# Nanobody design against a NUDIX domain-containing protein

The target is a NUDIX domain-containing protein from Rhodobacterales.

Target sequence: MIYKACPVALHPDGAPRRVPVFEHPLAGLQLVKGTVRAGEDPTRAAARELFEESGLETRAAIPLGQSDGIVAGERWHFALCRIAPPVRERWQHHCADDGGHLFKFHWIALDEPSDLPAPFDAALAQMRALL

Starting nanobody, numbered sequentially along the chain: EVQLVESGGGLVQAGGSLRLSCVASGITANRLVMAWYRQPPGNERDWVATITPRNKQYADSVKGRFTVSRDNAKNTLYLQMNSLEPEDTATYYCWDFFYDIWGQGTLVTVSS

Structure prediction before any mutation:
Amino acid sequence: MIYKACPVALHPDGAPRRVPVFEHPLAGLQLVKGTVRAGEDPTRAAARELFEESGLETRAAIPLGQSDGIVAGERWHFALCRIAPPVRERWQHHCADDGGHLFKFHWIALDEPSDLPAPFDAALAQMRALL
Amino acid sequence: EVQLVESGGGLVQAGGSLRLSCVASGITANRLVMAWYRQPPGNERDWVATITPRNKQYADSVKGRFTVSRDNAKNTLYLQMNSLEPEDTATYYCWDFFYDIWGQGTLVTVSS
């Protein structure tokens, strides 16, 4: 079983509820997620991955739930991450983990249809169900 | 102005039950995410339970024994604690995600 952490980072403006997505130069549109390290608390892993991939700093995080239905053989832990204002509506972040790629971030409405491909469309649906 | 006030703590024997309350004031109707935490003596504050409009989530150590609920008309969050164990001894805090505020805490002591 591989454990993944998926931060649910809500835009501080509140309504509509928005979460960050990024354009990976090689892999397309994605949500932030990453592997939970051995011995690491999954909620802390979600905040860590959010910072590493997006640069967003988490002021508070709580567990929301988990799902085994996103990717076969993986358990995804979802954590709600509070982001302190002000935040930019679009930004770029260099992420060294994926071979040194520049990720282009923007916000999408949590409750609207999205262009996210699998498995991220399923992850977004799980975020809705847990909130 | 915005305040959370916990109550319902006390001394109980192992196997017993308590219901904690957290009354919120100054919080608007869009209170969507709240949580219970606990701080055992000499230890860090640990997450216990989360409640959202659509879901409830529990720490593994309390799953099946504790139930979180909310009465929006009374602006009150509850934690029903059953089958209490000495390891549940802690100060229990409620917390509001959006306002990032804590209550003062209520002490629960579970004797063996």

All structures and mutation effects described here are computed predictions, not measurements.

## 1. R31L

What happens when the nanobody's Arg31, in CDR1, becomes leucine?

Prediction: R31L is predicted to bind more tightly than the starting design and becomes the current lead. The mutation replaces a positive charge with a hydrophobic side chain, but neither residue makes steady contact with the target, so the contacts leave the gain unexplained.

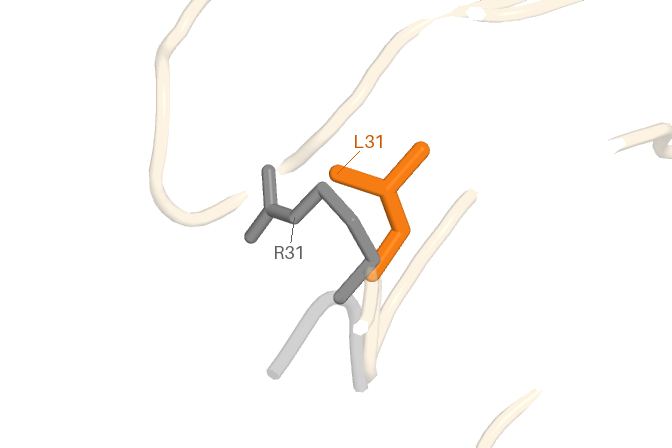
R31L, with no target residue near enough to draw; in all close-ups the old side chain is gray, the new one orange and any target residues blue. These views use one predicted model apiece and draw its polar contacts as dashes; the text goes by what most predictions agree on, which may be fewer bonds.

## 2. F97Y

How does the nanobody fare with tyrosine in place of Phe97 in CDR3?

Prediction: This variant is a much poorer predicted binder and is set aside. Phe97 lies against the target's strand residues Ile62, Leu80, Cys81 and Arg82. Tyrosine keeps Leu80, Arg82 and a backbone hydrogen bond to Arg82, but trades Ile62 and Cys81 for Leu10. The added hydroxyl may shift the ring unfavorably on this largely hydrophobic patch, at least with its present neighbors.

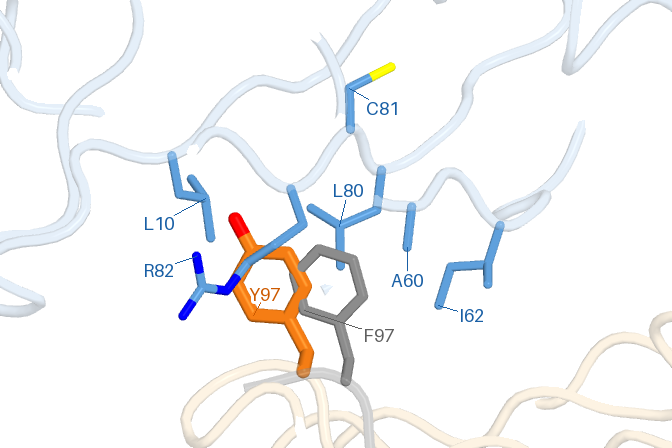
F97Y with target residues Leu10, Ile62, Leu80, Cys81 and Arg82.

## 3. T52W and N55M

What follows from putting tryptophan at position 52 and methionine at 55 in the nanobody's CDR2?

Prediction: The pair is predicted to be very harmful and is dropped. In the current lead, Thr52 hydrogen-bonds to the backbone of the target's Leu130 and touches Leu131, while Asn55 bonds to the backbone of Leu64 and touches Leu130. The variant has no reliable modelled placement. Losing two small polar groups that pair with the target's backbone is a plausible cause, though the two effects cannot be separated.

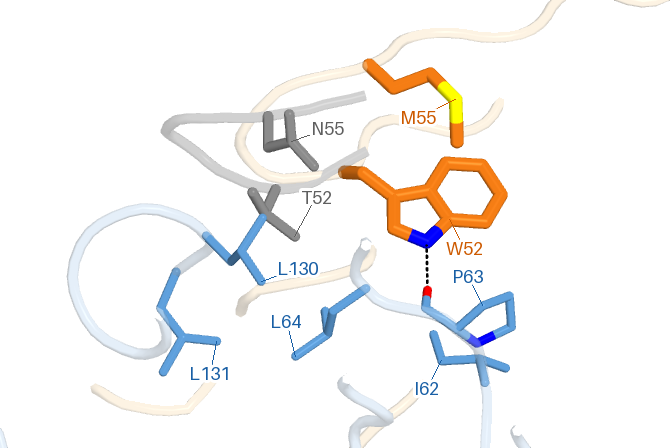
T52W and N55M with target residues Leu64, Leu130 and Leu131.

## 4. T50D and T52V

What if the CDR2 threonines at 50 and 52 become aspartate and valine?

Prediction: The variant is predicted to bind far more weakly, so both threonines stay. Asp50 still touches the target's Ile62 but lacks Thr50's hydrogen bond to the Pro63 backbone. Val52 gives up Leu130 and Leu131 and rests on Leu64 instead. Several other contacts loosen, and a new salt bridge from the nanobody's Asp100 to the target's Arg59 evidently does not make up for the losses.

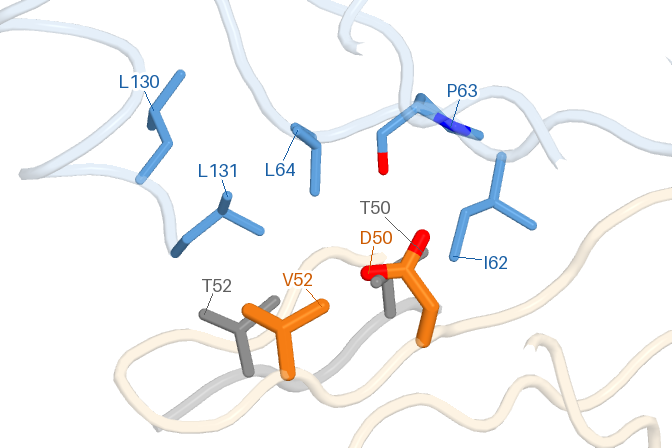
T50D and T52V with target residues Ile62, Pro63, Leu64, Leu130 and Leu131.

## 5. T52V

What does valine at the nanobody's position 52 do by itself?

Prediction: T52V alone makes a much poorer predicted binder and is not kept. Valine resembles threonine in shape and still meets the target's Leu131, but has no hydroxyl to offer the Leu130 backbone. The nanobody also loses the bonds from Thr50 to Pro63 and from Asn55 to Leu64, along with Asn55's contact with Leu130. This suggests that one hydroxyl helps hold much of CDR2 in position.

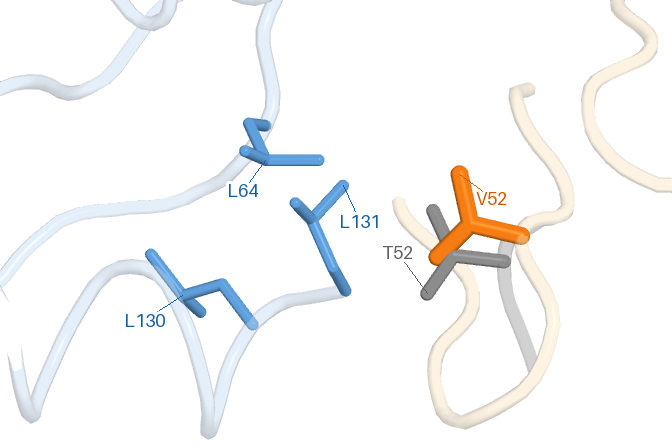
T52V with target residues Leu64, Leu130 and Leu131.

## 6. F97L

How does leucine compare with phenylalanine at position 97 of CDR3?

Prediction: F97L is predicted to be very harmful, and the current lead stands. Phe97 covers the target's Ile62, Leu80, Cys81 and Arg82, whereas the leucine variant cannot be placed on the target with any certainty. Since leucine is also hydrophobic, the breadth and flatness of a ring probably matter here.

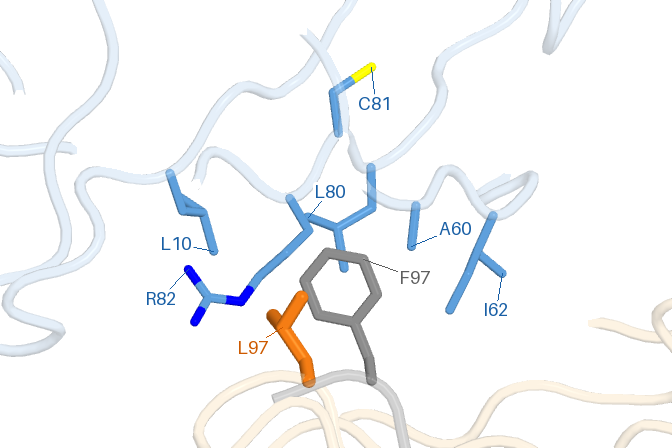
F97L with target residues Ile62, Leu80, Cys81 and Arg82.

## 7. V33A and Q57V

What is the effect of alanine at 33 in CDR1 together with valine at 57 in CDR2?

Prediction: This variant is predicted to bind more tightly and becomes the current lead. Val33 rests on the target's Leu80, while the smaller alanine only grazes Leu80 and Ile62. Val57 meets Leu64 and Gly65 as glutamine did, and the nanobody's Phe97 loses touch with Ile62. A nonpolar side chain may suit Leu64 better, or alanine may ease crowding, but neither mutation is tested alone.

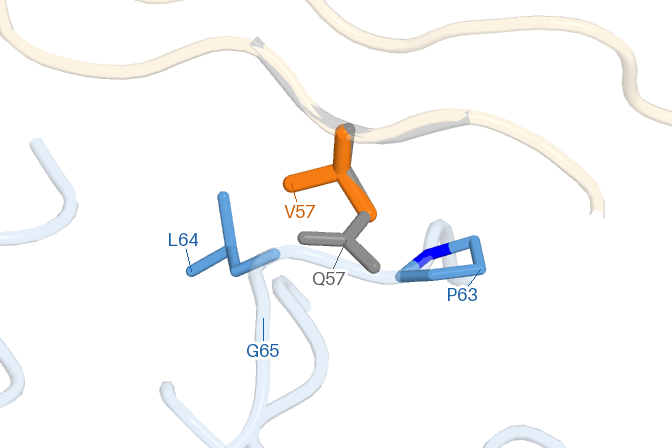
Q57V with target residues Pro63, Leu64 and Gly65.

## 8. P53Y and R54I

What happens when Pro53 and Arg54 in CDR2 become tyrosine and isoleucine?

Prediction: Much weaker binding is predicted, and neither mutation is kept. Tyr53, like proline, only brushes the target's Leu131. Ile54 retains arginine's contacts with Ala129 and Leu131 and adds a backbone-to-backbone hydrogen bond with Leu131, so the contacts do not account for the loss. Arginine's charge may be useful near the target's negatively charged C-terminus, at Leu131.

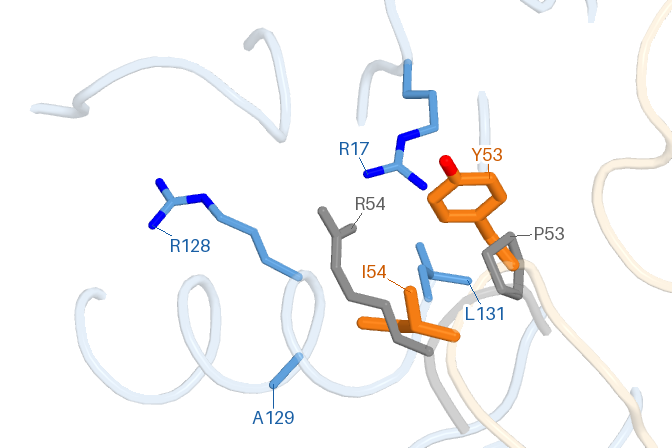
P53Y and R54I with target residues Arg128, Ala129 and Leu131.

## 9. P53L and F98L

How does the nanobody fare with leucines at 53 in CDR2 and 98 in CDR3?

Prediction: The pair is predicted to be harmless but no real help, so the current lead is unchanged. Leu53 skims the target's Leu131 just as proline does. Leu98 makes only glancing contact with the target's Arg82, without the backbone hydrogen bond that Phe98 forms. Unless the two effects cancel, neither original side chain seems essential.

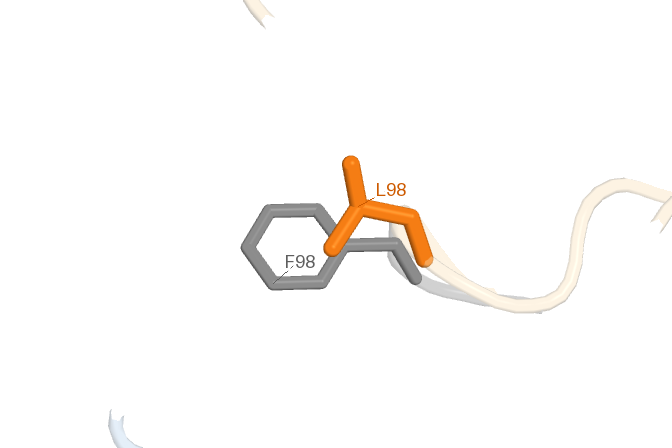
F98L, with no target residue near enough to draw.

## 10. F97Y and F98H

What if the adjacent CDR3 phenylalanines become tyrosine and histidine?

Prediction: The result is a better predicted binder, which takes over as the current lead. Tyr97 keeps the target's Leu80 and Arg82 but leaves Cys81, and both new residues preserve their backbone hydrogen bonds to Arg82. The nanobody's framework residue Tyr37 gains contact with Ile62.

F97Y was predicted to be very harmful in variant 2, but it now has His98, Ala33 and Val57 alongside it. Its effect may depend on those surroundings, or histidine may outweigh its cost; the gain cannot be assigned to either mutation.

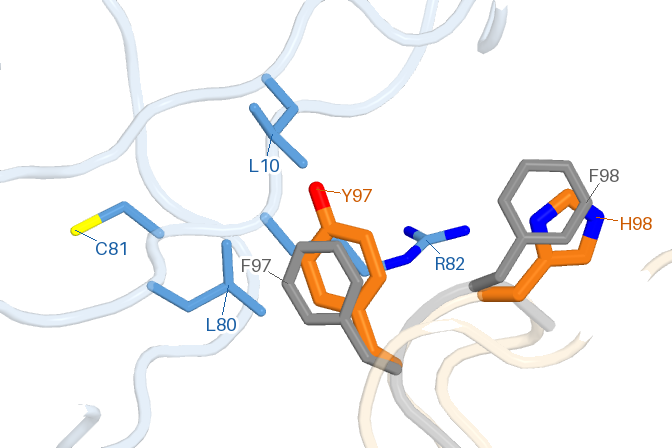
F97Y and F98H with target residues Leu10, Leu80, Cys81 and Arg82.

## 11. T52Y

How does tyrosine compare with threonine at position 52 of CDR2?

Prediction: T52Y is predicted to bind more weakly and is left behind. The ring reaches the target's Ile62, Leu64, Leu80 and Leu131, and tyrosine hydrogen-bonds to the Pro63 backbone. However, Thr52's bond to Leu130 and Thr50's bond to Pro63 both disappear. The nanobody's Arg54 gains bonds to the backbone of Arg128 and Leu131 but comes close to the target's like-charged Arg17. Broader contact seems not to repay disturbing the original arrangement.

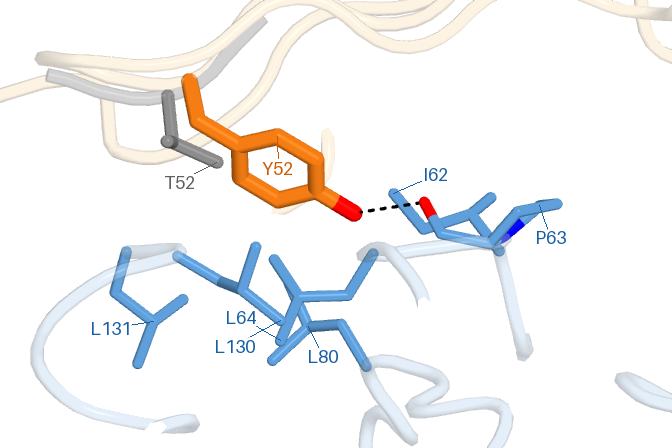
T52Y with target residues Ile62, Pro63, Leu64, Leu80, Leu130 and Leu131.

## 12. L32V and T50K

What follows from valine at 32 in CDR1 combined with lysine at 50 in CDR2?

Prediction: This is a far poorer predicted binder, and it is discarded. The nanobody's Leu32 only grazes the target's Leu10 and Arg17, while Thr50 hydrogen-bonds to the Pro63 backbone. No dependable binding position emerges for the variant. A long, charged lysine may fit badly beside the target's hydrophobic strand, although L32V could also contribute.

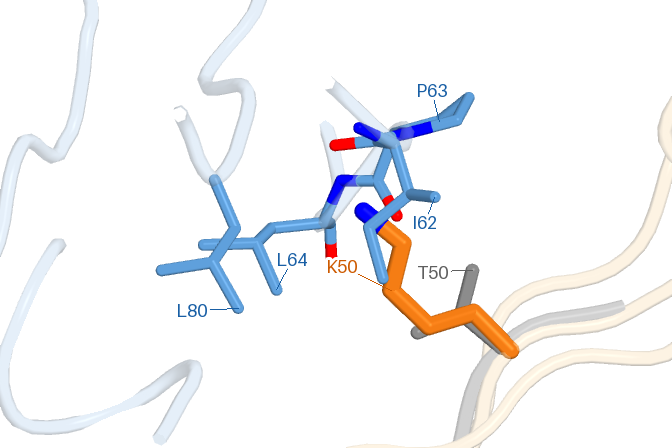
T50K, with the variant laid onto the earlier design's pose, beside target residues Ile62, Pro63, Leu64 and Leu80.

## 13. Y97E

What does glutamate do at position 97 of CDR3?

Prediction: Y97E is predicted to bind much more weakly, so tyrosine stays. Glutamate keeps the contact with the target's Leu80 and the backbone hydrogen bond to Arg82, but no longer lies against that arginine and forms no salt bridge with it. The nanobody's Tyr37 also loses Ile62. As with leucine, the missing ring is a likely cause, here compounded by a charge next to Leu80.

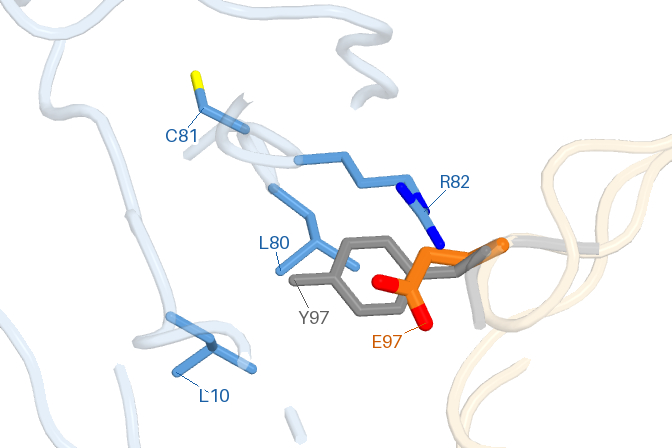
Y97E with target residues Leu80, Cys81 and Arg82.

## 14. A33N and T50S

What happens with asparagine at 33 in CDR1 and serine at 50 in CDR2?

Prediction: Together they are predicted to be harmful and are not carried forward. Asn33 puts a polar amide against the target's Leu80. Ser50 touches Ile62 but, despite its hydroxyl, lacks the bond to Pro63. Elsewhere the nanobody gains contacts, including a bond from Tyr97 to the target's Leu10 backbone, but loses the salt bridge from Asp100 to Arg82 and Asn55's contact with Leu130. Either mutation could drive this unfavorable exchange.

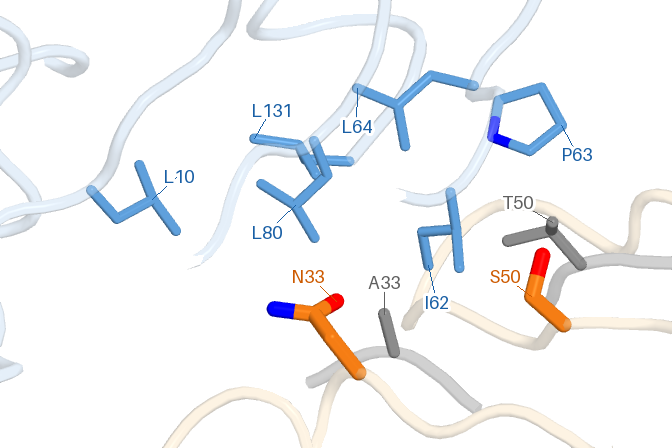
A33N and T50S with target residues Ile62, Pro63 and Leu80.

## 15. P53W and R54V

How does the nanobody fare with tryptophan at 53 and valine at 54 in CDR2?

Prediction: Weaker binding is predicted, and the current lead remains. Trp53 finds no lasting contact with the target. Val54 touches the target's Leu130 and Leu131, but lacks Arg54's contact with Ala129 and its backbone-to-backbone bond with Leu131. As in variant 8, a branched hydrophobic residue may be a poor substitute for arginine, though an accompanying bulky ring at 53 clouds both comparisons.

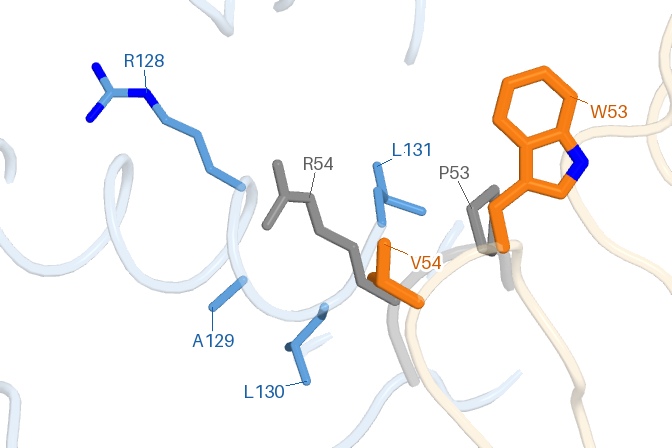
P53W and R54V with target residues Ala129, Leu130 and Leu131.

## 16. Y97M and Y99N

What if the CDR3 tyrosines at 97 and 99 become methionine and asparagine?

Prediction: The variant is a much poorer predicted binder and is dropped. Met97 touches the target's Ile62, Leu80, Cys81 and Arg82 and keeps the backbone hydrogen bond, while Asn99 loses tyrosine's faint contact with Arg82. These contacts hardly explain so large a loss. A flexible chain may stand in poorly for a ring at 97, or Tyr99 may support the loop.

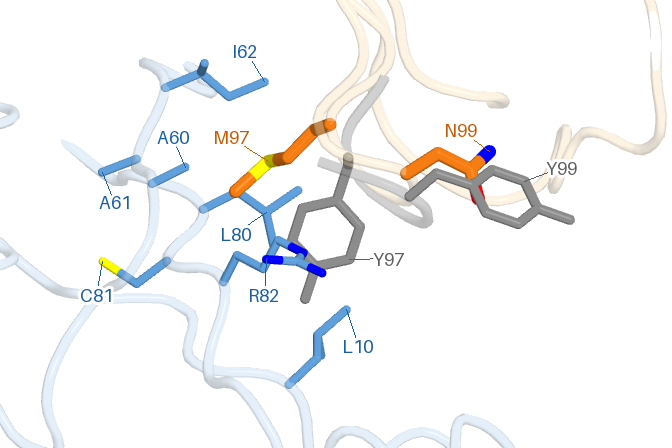
Y97M and Y99N with target residues Ile62, Leu80, Cys81 and Arg82.

## 17. R54F and N55F

What is the effect of phenylalanines at both 54 and 55 in CDR2?

Prediction: The pair is predicted to be very harmful and is not adopted. Arg54 lies along the target's Ala129 and Leu131, and Asn55 links the Leu64 backbone with Leu130. With both replaced, the nanobody's modelled position becomes uncertain. Bulky rings may crowd this edge of the site, and phenylalanine cannot make asparagine's side-chain hydrogen bond.

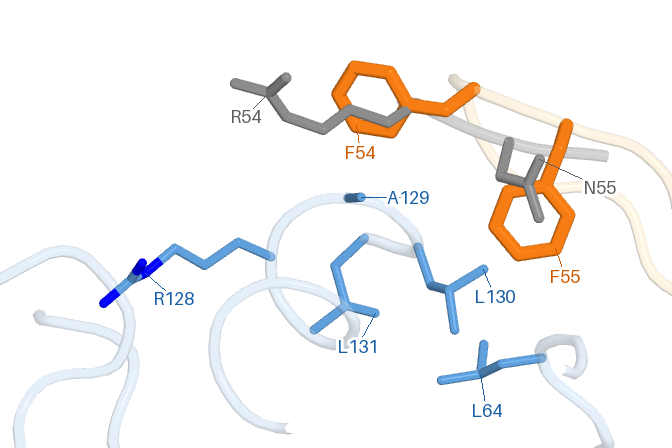
R54F and N55F with target residues Leu64, Ala129, Leu130 and Leu131.

## What this target wants from a binder

The best design is variant 10, carrying R31L, V33A, Q57V, F97Y and F98H. It is predicted to bind far more tightly than the starting nanobody, with a confidently modelled interface.

Final sequence: EVQLVESGGGLVQAGGSLRLSCVASGITANLLAMAWYRQPPGNERDWVATITPRNKVYADSVKGRFTVSRDNAKNTLYLQMNSLEPEDTATYYCWDYHYDIWGQGTLVTVSS

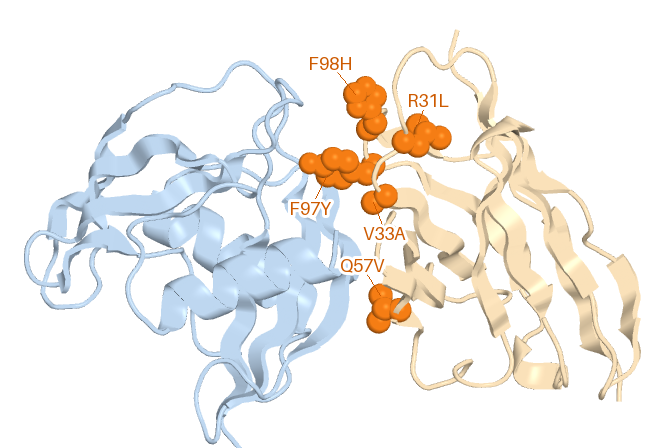
The final complex, with the target pale blue, the nanobody pale orange and the side chains that differ from the start as orange spheres.

The predictions favor hydrophobic cover for the target's strand from Ala60 to Leu64, supplied by the nanobody's Tyr37, Trp47, Val57 and Trp95. Alongside it, they favor small polar CDR2 residues that bond to the target's backbone: Thr50 to Pro63, Thr52 to Leu130 and Asn55 to Leu64. The evidence is clearest for Thr52, the only one changed alone. Arg54 sits against the target's C-terminal end and appears worth keeping.

In CDR3, the predictions favor an aromatic ring at 97 over the target's Leu80 and Arg82, with the choice of ring apparently depending on its surroundings. His98 adds a backbone hydrogen bond to Arg82, and Asp100 a salt bridge. Leu31 helps for no visible reason, while Ala33, Val57, Tyr97 and His98 are supported only in pairs.

The predictions argue against replacing CDR2's polar residues with hydrophobic or bulky ones, putting a charge at 50 or 97, or giving up the ring at 97. Extra contacts alone are a poor guide, since several variants gain them and are still predicted to bind more weakly.